# Designing a minibinder against ATP synthase subunit delta

The target is the delta subunit of ATP synthase from Bacteroidota, or possibly one domain of it.

Target sequence: MNTGLISTRYATALLDYSIASGQEKEVYGRMKTLSEVYLLVPQLRTALANTAISNKNKKQIIFTSIGGSVPSSLDKMIDLILKNERVEVILFIALRYIELYRERFGIQYGKLITAVPINKENEEKIISRISNIVGENLEIEPVVDPDLIGGFVLHLNDLRWDASVAGELTRFKNKIKRQEAENA

The site considered here includes helical residues between T33 and I66, the adjoining G67–S69 loop, and a second loop at A115–N119. The binder has 70 residues, and its mutations fall in or beside helices 1 and 2.

Starting binder: DEEQKKAARDFLTKYRSIKRTYNDQYRDVANGDDDEGVKQEKYAALRAQFDRSVAAISQEFADELLRIAQ

All structures and outcomes here are computed, and none is measured. Each variant is made from the best design so far, called the reference, and compared with it. The first reference is the starting binder, which the model cannot place reliably on the target.

## 1. What do L12→F and S17→V do?

Computed binding goes down. Both mutations make helix 1 more hydrophobic, but the binder has no dependable placement before or after, so there are no contacts to explain the decline. Neither is kept.

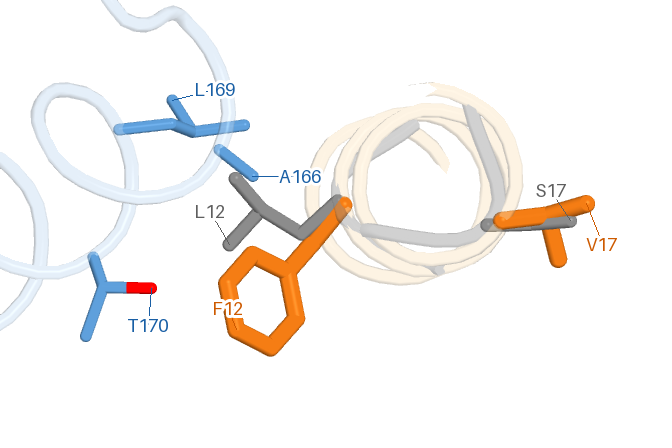
L12→F and S17→V with target A166, L169 and T170, the old binder laid onto the new pose; in close-ups, old side chains are gray, new ones orange and target residues blue. Here and below, any dashes link polar atoms that lie close in one sampled model; the text follows the consensus of the predictions, so the two can differ.

## 2. How does the binder fare with K5→R and L12→Y?

Predicted binding is stronger, and this variant becomes the reference. Helix 1 now has a defined position. Its Y12 rests against target T33 and E36 and hydrogen-bonds to the T33 backbone, while R5 grazes target G67 and S69. Tyrosine, offering both a broad ring and a hydroxyl, seems the likelier contributor, although the mutations come together.

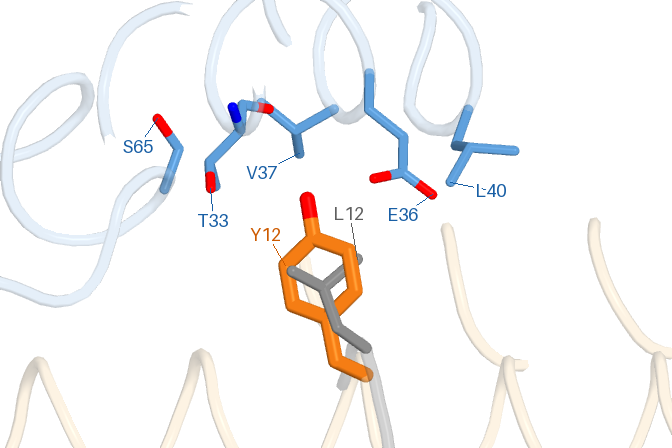
L12→Y with target T33, E36, V37, L40 and S65.

## 3. What happens with A8→Q?

The modelled interface improves greatly, and Q8 is carried forward. In helix 1, the short alanine only brushes target T64 and G67, whereas glutamine lies against I66 and G67. Its extra reach probably fills space where the target helix ends. Elsewhere, binder Y12 gains a hydrogen bond to target E36 and binder R27 meets target V116, suggesting that the whole helix sits better.

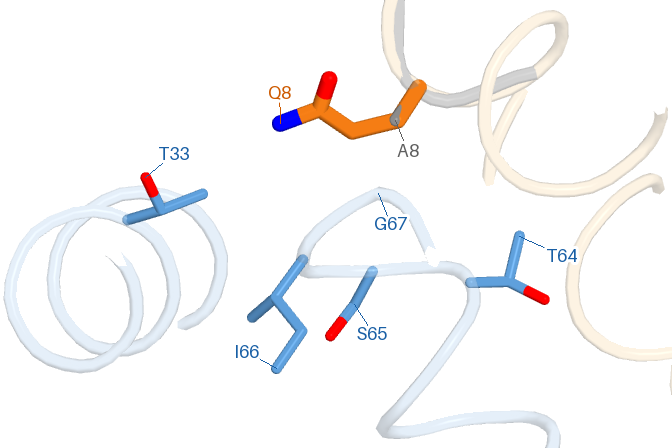
A8→Q with target T33, T64, S65, I66 and G67.

## 4. What comes of R27→M and V54→F?

By the model, the binder is far less likely to bind, so the reference stays. R27 in helix 1 leans on target V116 and hydrogen-bonds to the P117 backbone. Methionine cannot donate that bond and only skims P117. In helix 2, F54 presses on target L40 more than valine does, but the pose shifts, separating binder A30 from target V116 and binder S58 from target V41. The lost bond and the added bulk may both play a part.

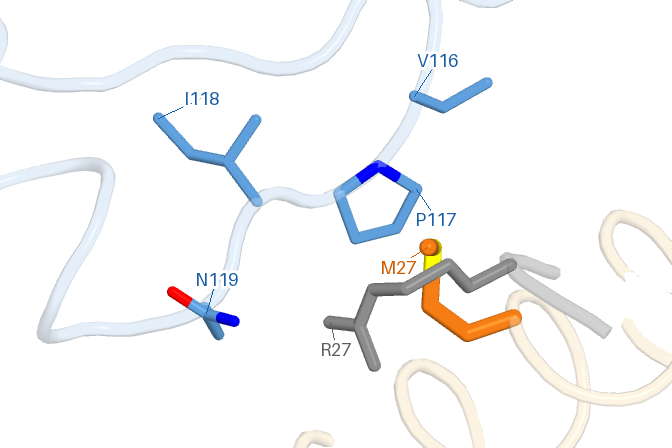
R27→M with target V116, P117, I118 and N119.

## 5. What follows from Y15→F and F61→W?

Computed binding drops sharply, and the model can no longer settle on a placement. In the reference, Y15 of helix 1 covers target L40, and F61 of helix 2 lies against target T64 and S65. One mutation removes a hydroxyl and the other enlarges a ring. Crowding by tryptophan is plausible but unproven, and both are dropped.

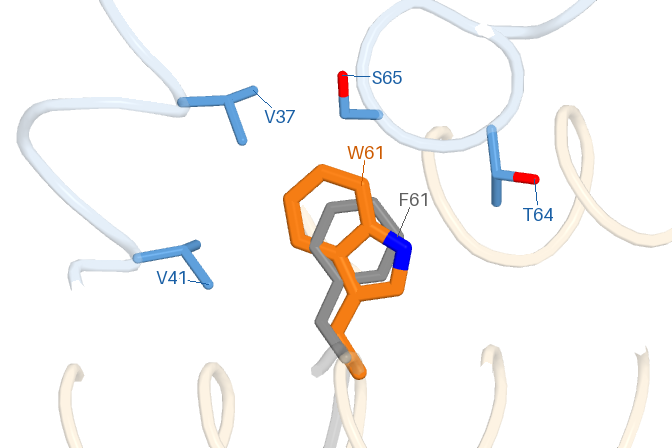
F61→W laid onto the earlier pose, with target V37, V41, T64 and S65.

## 6. What is the effect of R27→N and S58→D?

Predicted binding is much weaker, with no reliable pose, and the reference stands. Asparagine is probably too short to reach target V116 and P117 as arginine does. In helix 2, S58 hydrogen-bonds to the backbone of target L40 and sits against V41. Aspartate replaces its hydroxyl donor with a negative charge, a likely mismatch for a backbone carbonyl and a hydrophobic neighbour.

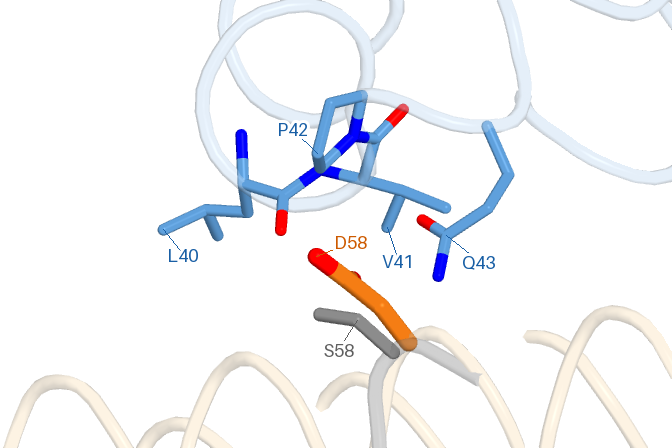
S58→D laid onto the earlier pose, with target L40, V41, P42 and Q43.

## 7. Where do Y12→F and N23→D lead?

Computed binding goes up, making this the new reference. F12 gives up tyrosine's hydrogen bond to target E36 but lies across T33, E36 and V37, so the ring appears to matter more than the hydroxyl. Further along helix 1, D23 touches target P117 just as asparagine does, and binder R27 now nestles against target P117, I118 and N119. Aspartate may steady that arginine from one turn away, though neither mutation is isolated. F12 also appears in variant 1, so its value may depend on the surrounding residues.

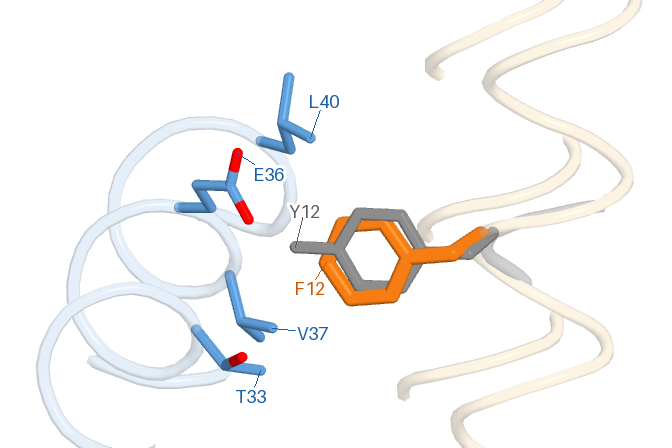
Y12→F with target T33, E36, V37 and L40.

## 8. What do D1→I and F12→L change?

The modelled interface deteriorates badly, and neither mutation is retained. Leucine makes only glancing contact with target E36 and V37, where the F12 ring sits firmly. At the binder's N-terminus, D1 lightly touches target G67–S69, and isoleucine reaches only S69. Binder F61 also loses target V37, and R27 loses target I118. The smaller side chain at 12 probably leaves this patch poorly covered.

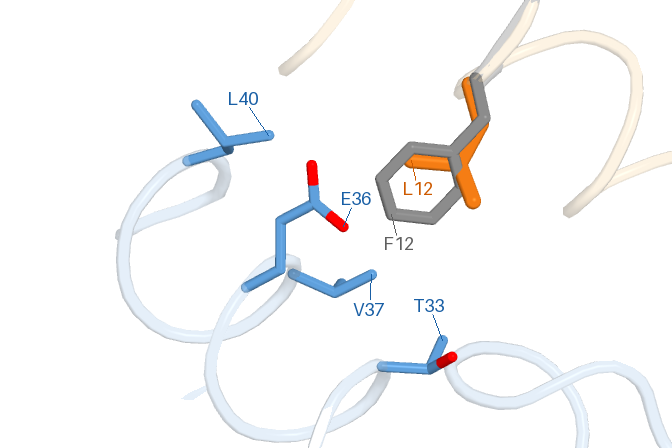
F12→L with target T33, E36, V37 and L40.

## 9. What about F12→L with A62→K?

The variant is less likely to bind, by the model, and is set aside. Leucine again only brushes the target's T33, E36 and V37 patch, and binder F61 loses target T64. In helix 2, K62 meets target Q43 as alanine does. Declines with different partner mutations point toward leucine as a shared cause, though it is never tested alone.

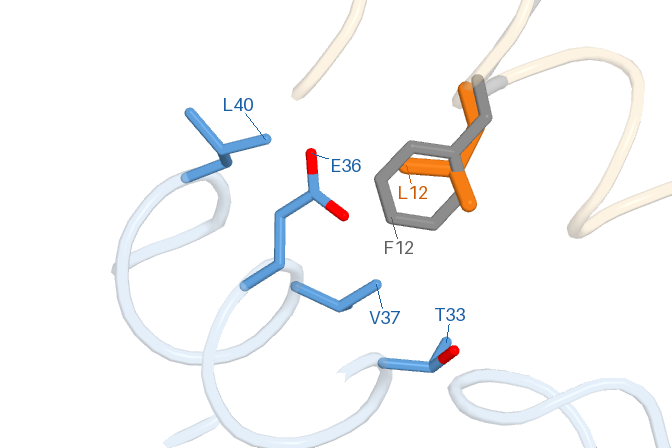
F12→L with target T33, E36, V37 and L40.

## 10. How do F61→R and L65→W play out?

Predicted binding weakens greatly, so the reference is unchanged. In helix 2, R61 hydrogen-bonds to the backbone of target T64 but gives up the ring's contacts with V37, T64 and S65. W65 keeps leucine's contacts with target I61, T64 and S65 and spreads to V37, V41, Q43 and L44. Meanwhile, binder Q4 loses its hydrogen bond to target Q60, and R27 loses target I118. The wider footprint may not repay putting a charge in a hydrophobic spot and disturbing helix 1.

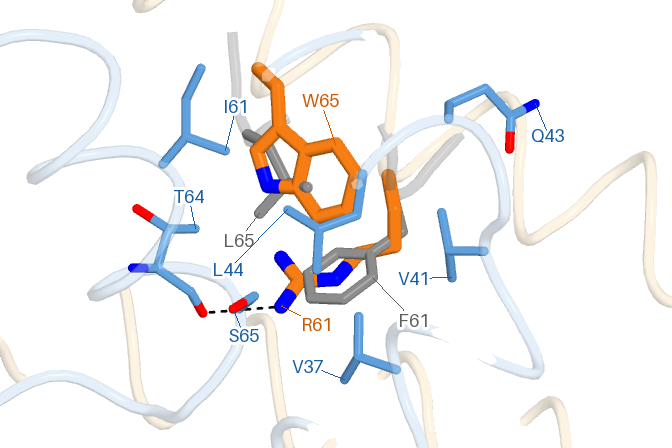
L65→W and F61→R with target V37, V41, Q43, L44, I61, T64 and S65.

## 11. What results from L65→M and A69→L?

Computed binding falls steeply, and the binder's position becomes uncertain. Near the end of helix 2, the reference has L65 against target I61, T64 and S65, and A69 against target N57. Methionine is more flexible than leucine, and leucine is bulkier than alanine, so either might upset a close fit. Both are discarded.

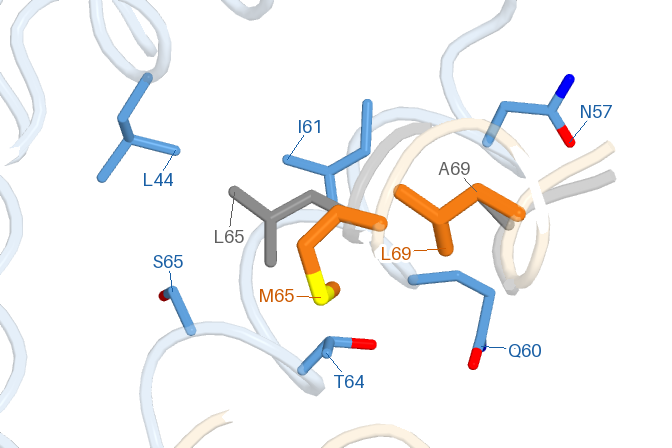
L65→M and A69→L laid onto the earlier pose, with target L44, N57, Q60, I61, T64 and S65.

## 12. What do R5→K and A56→N bring?

Predicted binding is about the same, and the reference stays. Lysine keeps the positive charge and a light touch on target G67, losing only a faint contact with S69. Position 56 in helix 2 has no consistent target contact with either side chain. Both positions appear peripheral, which supports tyrosine as the main contributor in variant 2.

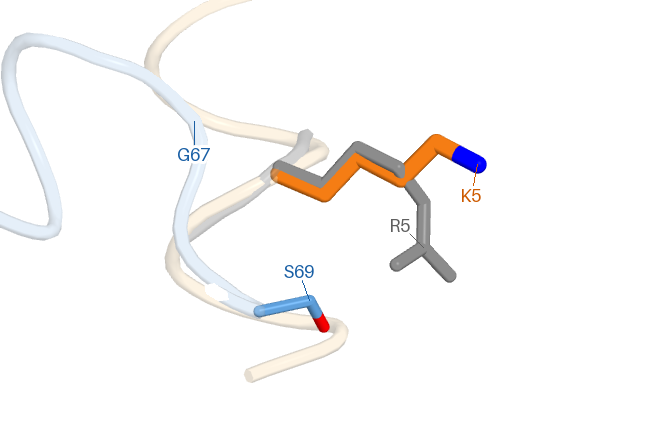
R5→K with target G67 and S69.

## 13. How does the binder respond to R5→W and A69→L?

The modelled interface deteriorates severely, and the variant is dropped. W5 settles against target G67, and L69 adds target I61 to alanine's contact with N57. Binder F61 gains target V41, and I68 gains target Q60 and T64. However, binder Q4 loses its hydrogen bonds to target Q60 and T64, and Q8 leaves target I66. The larger side chains seem to gain contact at the expense of these glutamines.

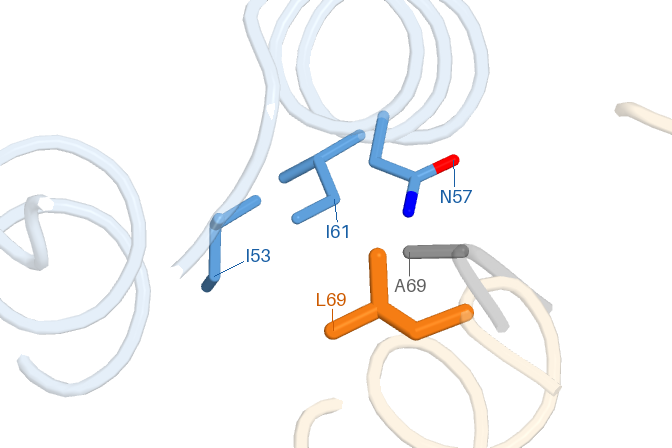
A69→L with target I53, N57 and I61, the old binder laid onto the new pose.

## 14. What happens with D1→E and Q4→N?

Computed binding goes down, so neither mutation is kept. E1 loses aspartate's light contact with target G67–S69. In helix 1, N4 preserves the hydrogen bonds to target Q60 and T64 but no longer reaches G68. Binder A69 gains target Q60, while F61 loses target T64 and R27 loses target I118. The shorter amide may make the same bonds at some cost to the surrounding fit.

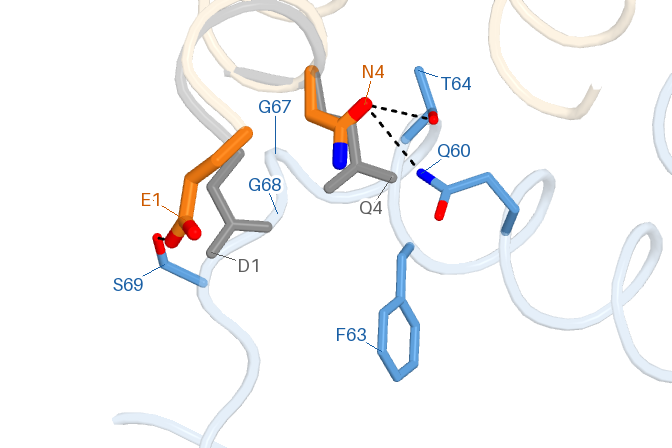
Q4→N and D1→E with target Q60, F63, T64, G67, G68 and S69.

## 15. What is the effect of Q59→H?

The modelled interface holds roughly level, and Q59 remains. This helix 2 glutamine hydrogen-bonds to target Q43, which histidine merely grazes. Binder R27 also loses its side-on contact with target I118. Neither interaction seems essential, perhaps in Q59's case because water readily replaces a bond between flexible polar side chains.

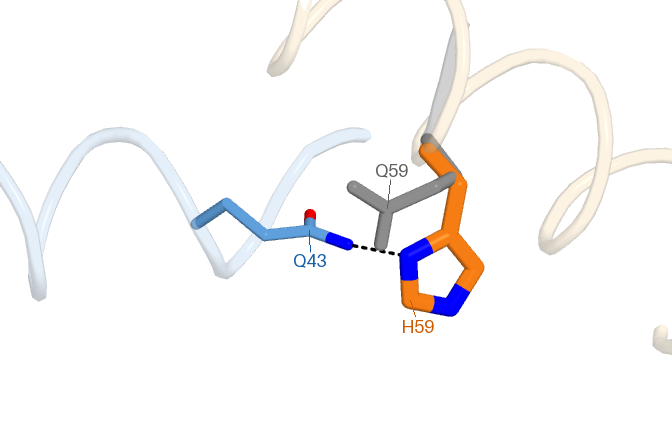
Q59→H with target Q43.

## 16. What does R27→D do?

Predicted binding is weaker, and arginine stays. R27 stretches along target V116–N119 and hydrogen-bonds to the backbones of P117 and I118, whereas aspartate makes no lasting contact. This single mutation suggests that the loop favors a long hydrogen-bond donor, a combination that methionine and asparagine also lack. The larger declines in variants 4 and 6 may owe something to their second mutations.

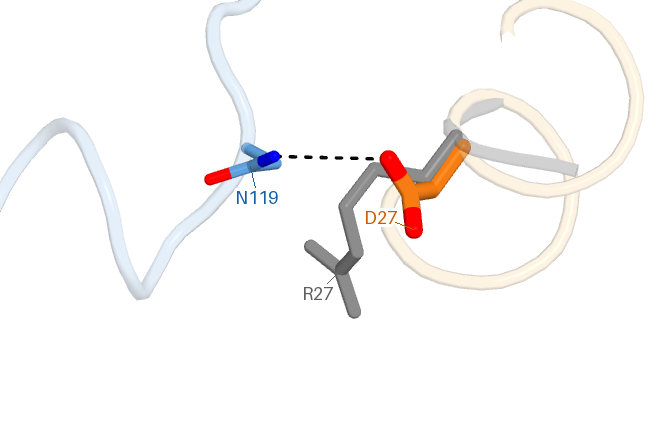
R27→D with target N119, the old binder laid onto the new pose.

## 17. What comes of A69→M?

By the model, binding becomes much less likely, and alanine is retained. Methionine leaves target N57 for I53 and I61. These hydrophobic partners look suitable, yet binder L65 loses target S65, F61 loses target V37, and R27 loses target I118. Extra bulk at the end of helix 2 probably displaces the binder, an explanation that also fits both variants containing L69.

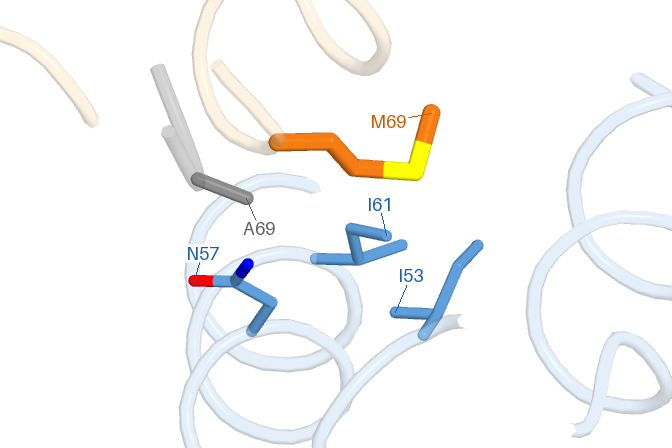
A69→M with target I53, N57 and I61, the old binder laid onto the new pose.

## 18. What follows from Q8→Y and L65→F?

Computed binding goes far down, leaving no trustworthy placement, and the reference stands. In that reference, Q8 fits against target I66 and G67, and L65 against target I61, T64 and S65. Rigid rings may be too bulky on these sides of the target helix, but their separate effects are unknown.

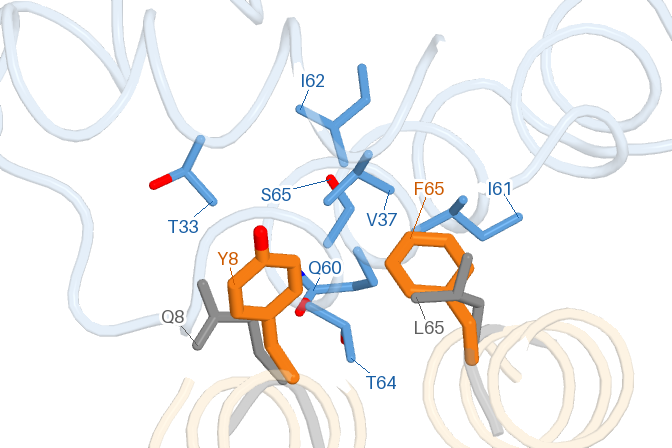
Q8→Y and L65→F laid onto the earlier pose, with target T33, V37, Q60, I61, I62, T64 and S65.

## The resulting design

The best design overall is variant 7, which differs from the start by K5→R, A8→Q, L12→F and N23→D. Its predicted binding is far stronger than the starting binder's, and the model places it with confidence.

Final binder: DEEQRKAQRDFFTKYRSIKRTYDDQYRDVANGDDDEGVKQEKYAALRAQFDRSVAAISQEFADELLRIAQ

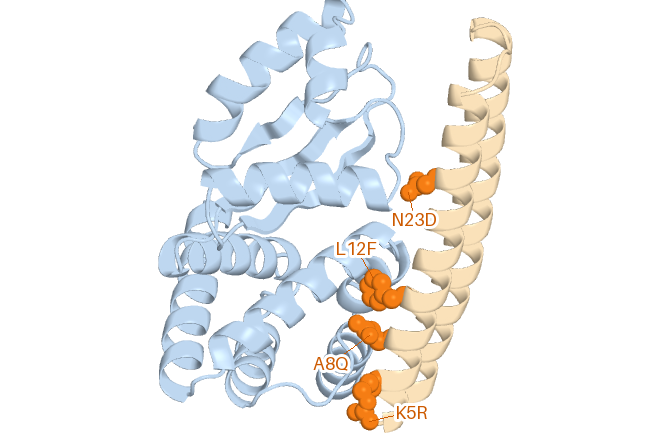
The whole final complex, with the target pale blue, the binder pale orange and side chains that differ from the start as orange spheres.

## What this target wants from a binder

The predictions favor aromatic cover for the target's T33–V41 stretch. Binder position 12 does better with a ring than with leucine, while F11 and Y15 lie against target L40. Earlier in helix 1, glutamine suits position 8 beside target I66 and G67, and Q4 hydrogen-bonds to target Q60 and T64. The target's V116–N119 loop favors a long donor, R27, flanked by binder D23, Y26 and A30.

On helix 2, the favored arrangement is a small hydroxyl at 58 for the target L40 backbone, phenylalanine at 61 and leucine at 65 against target T64 and S65, and alanine at 69 beside target N57. The evidence is firmest for positions 8, 27 and 69, where single mutations change the outcome. Positions 5, 56 and 59 tolerate the modest swaps K5, N56 and H59.

The predictions argue against shortening R27 or enlarging A69 and, less certainly, against charge at 58 or 61 and larger rings at 61 or 65. A bulky side chain can touch more of this target and still weaken predicted binding when contacts elsewhere are lost.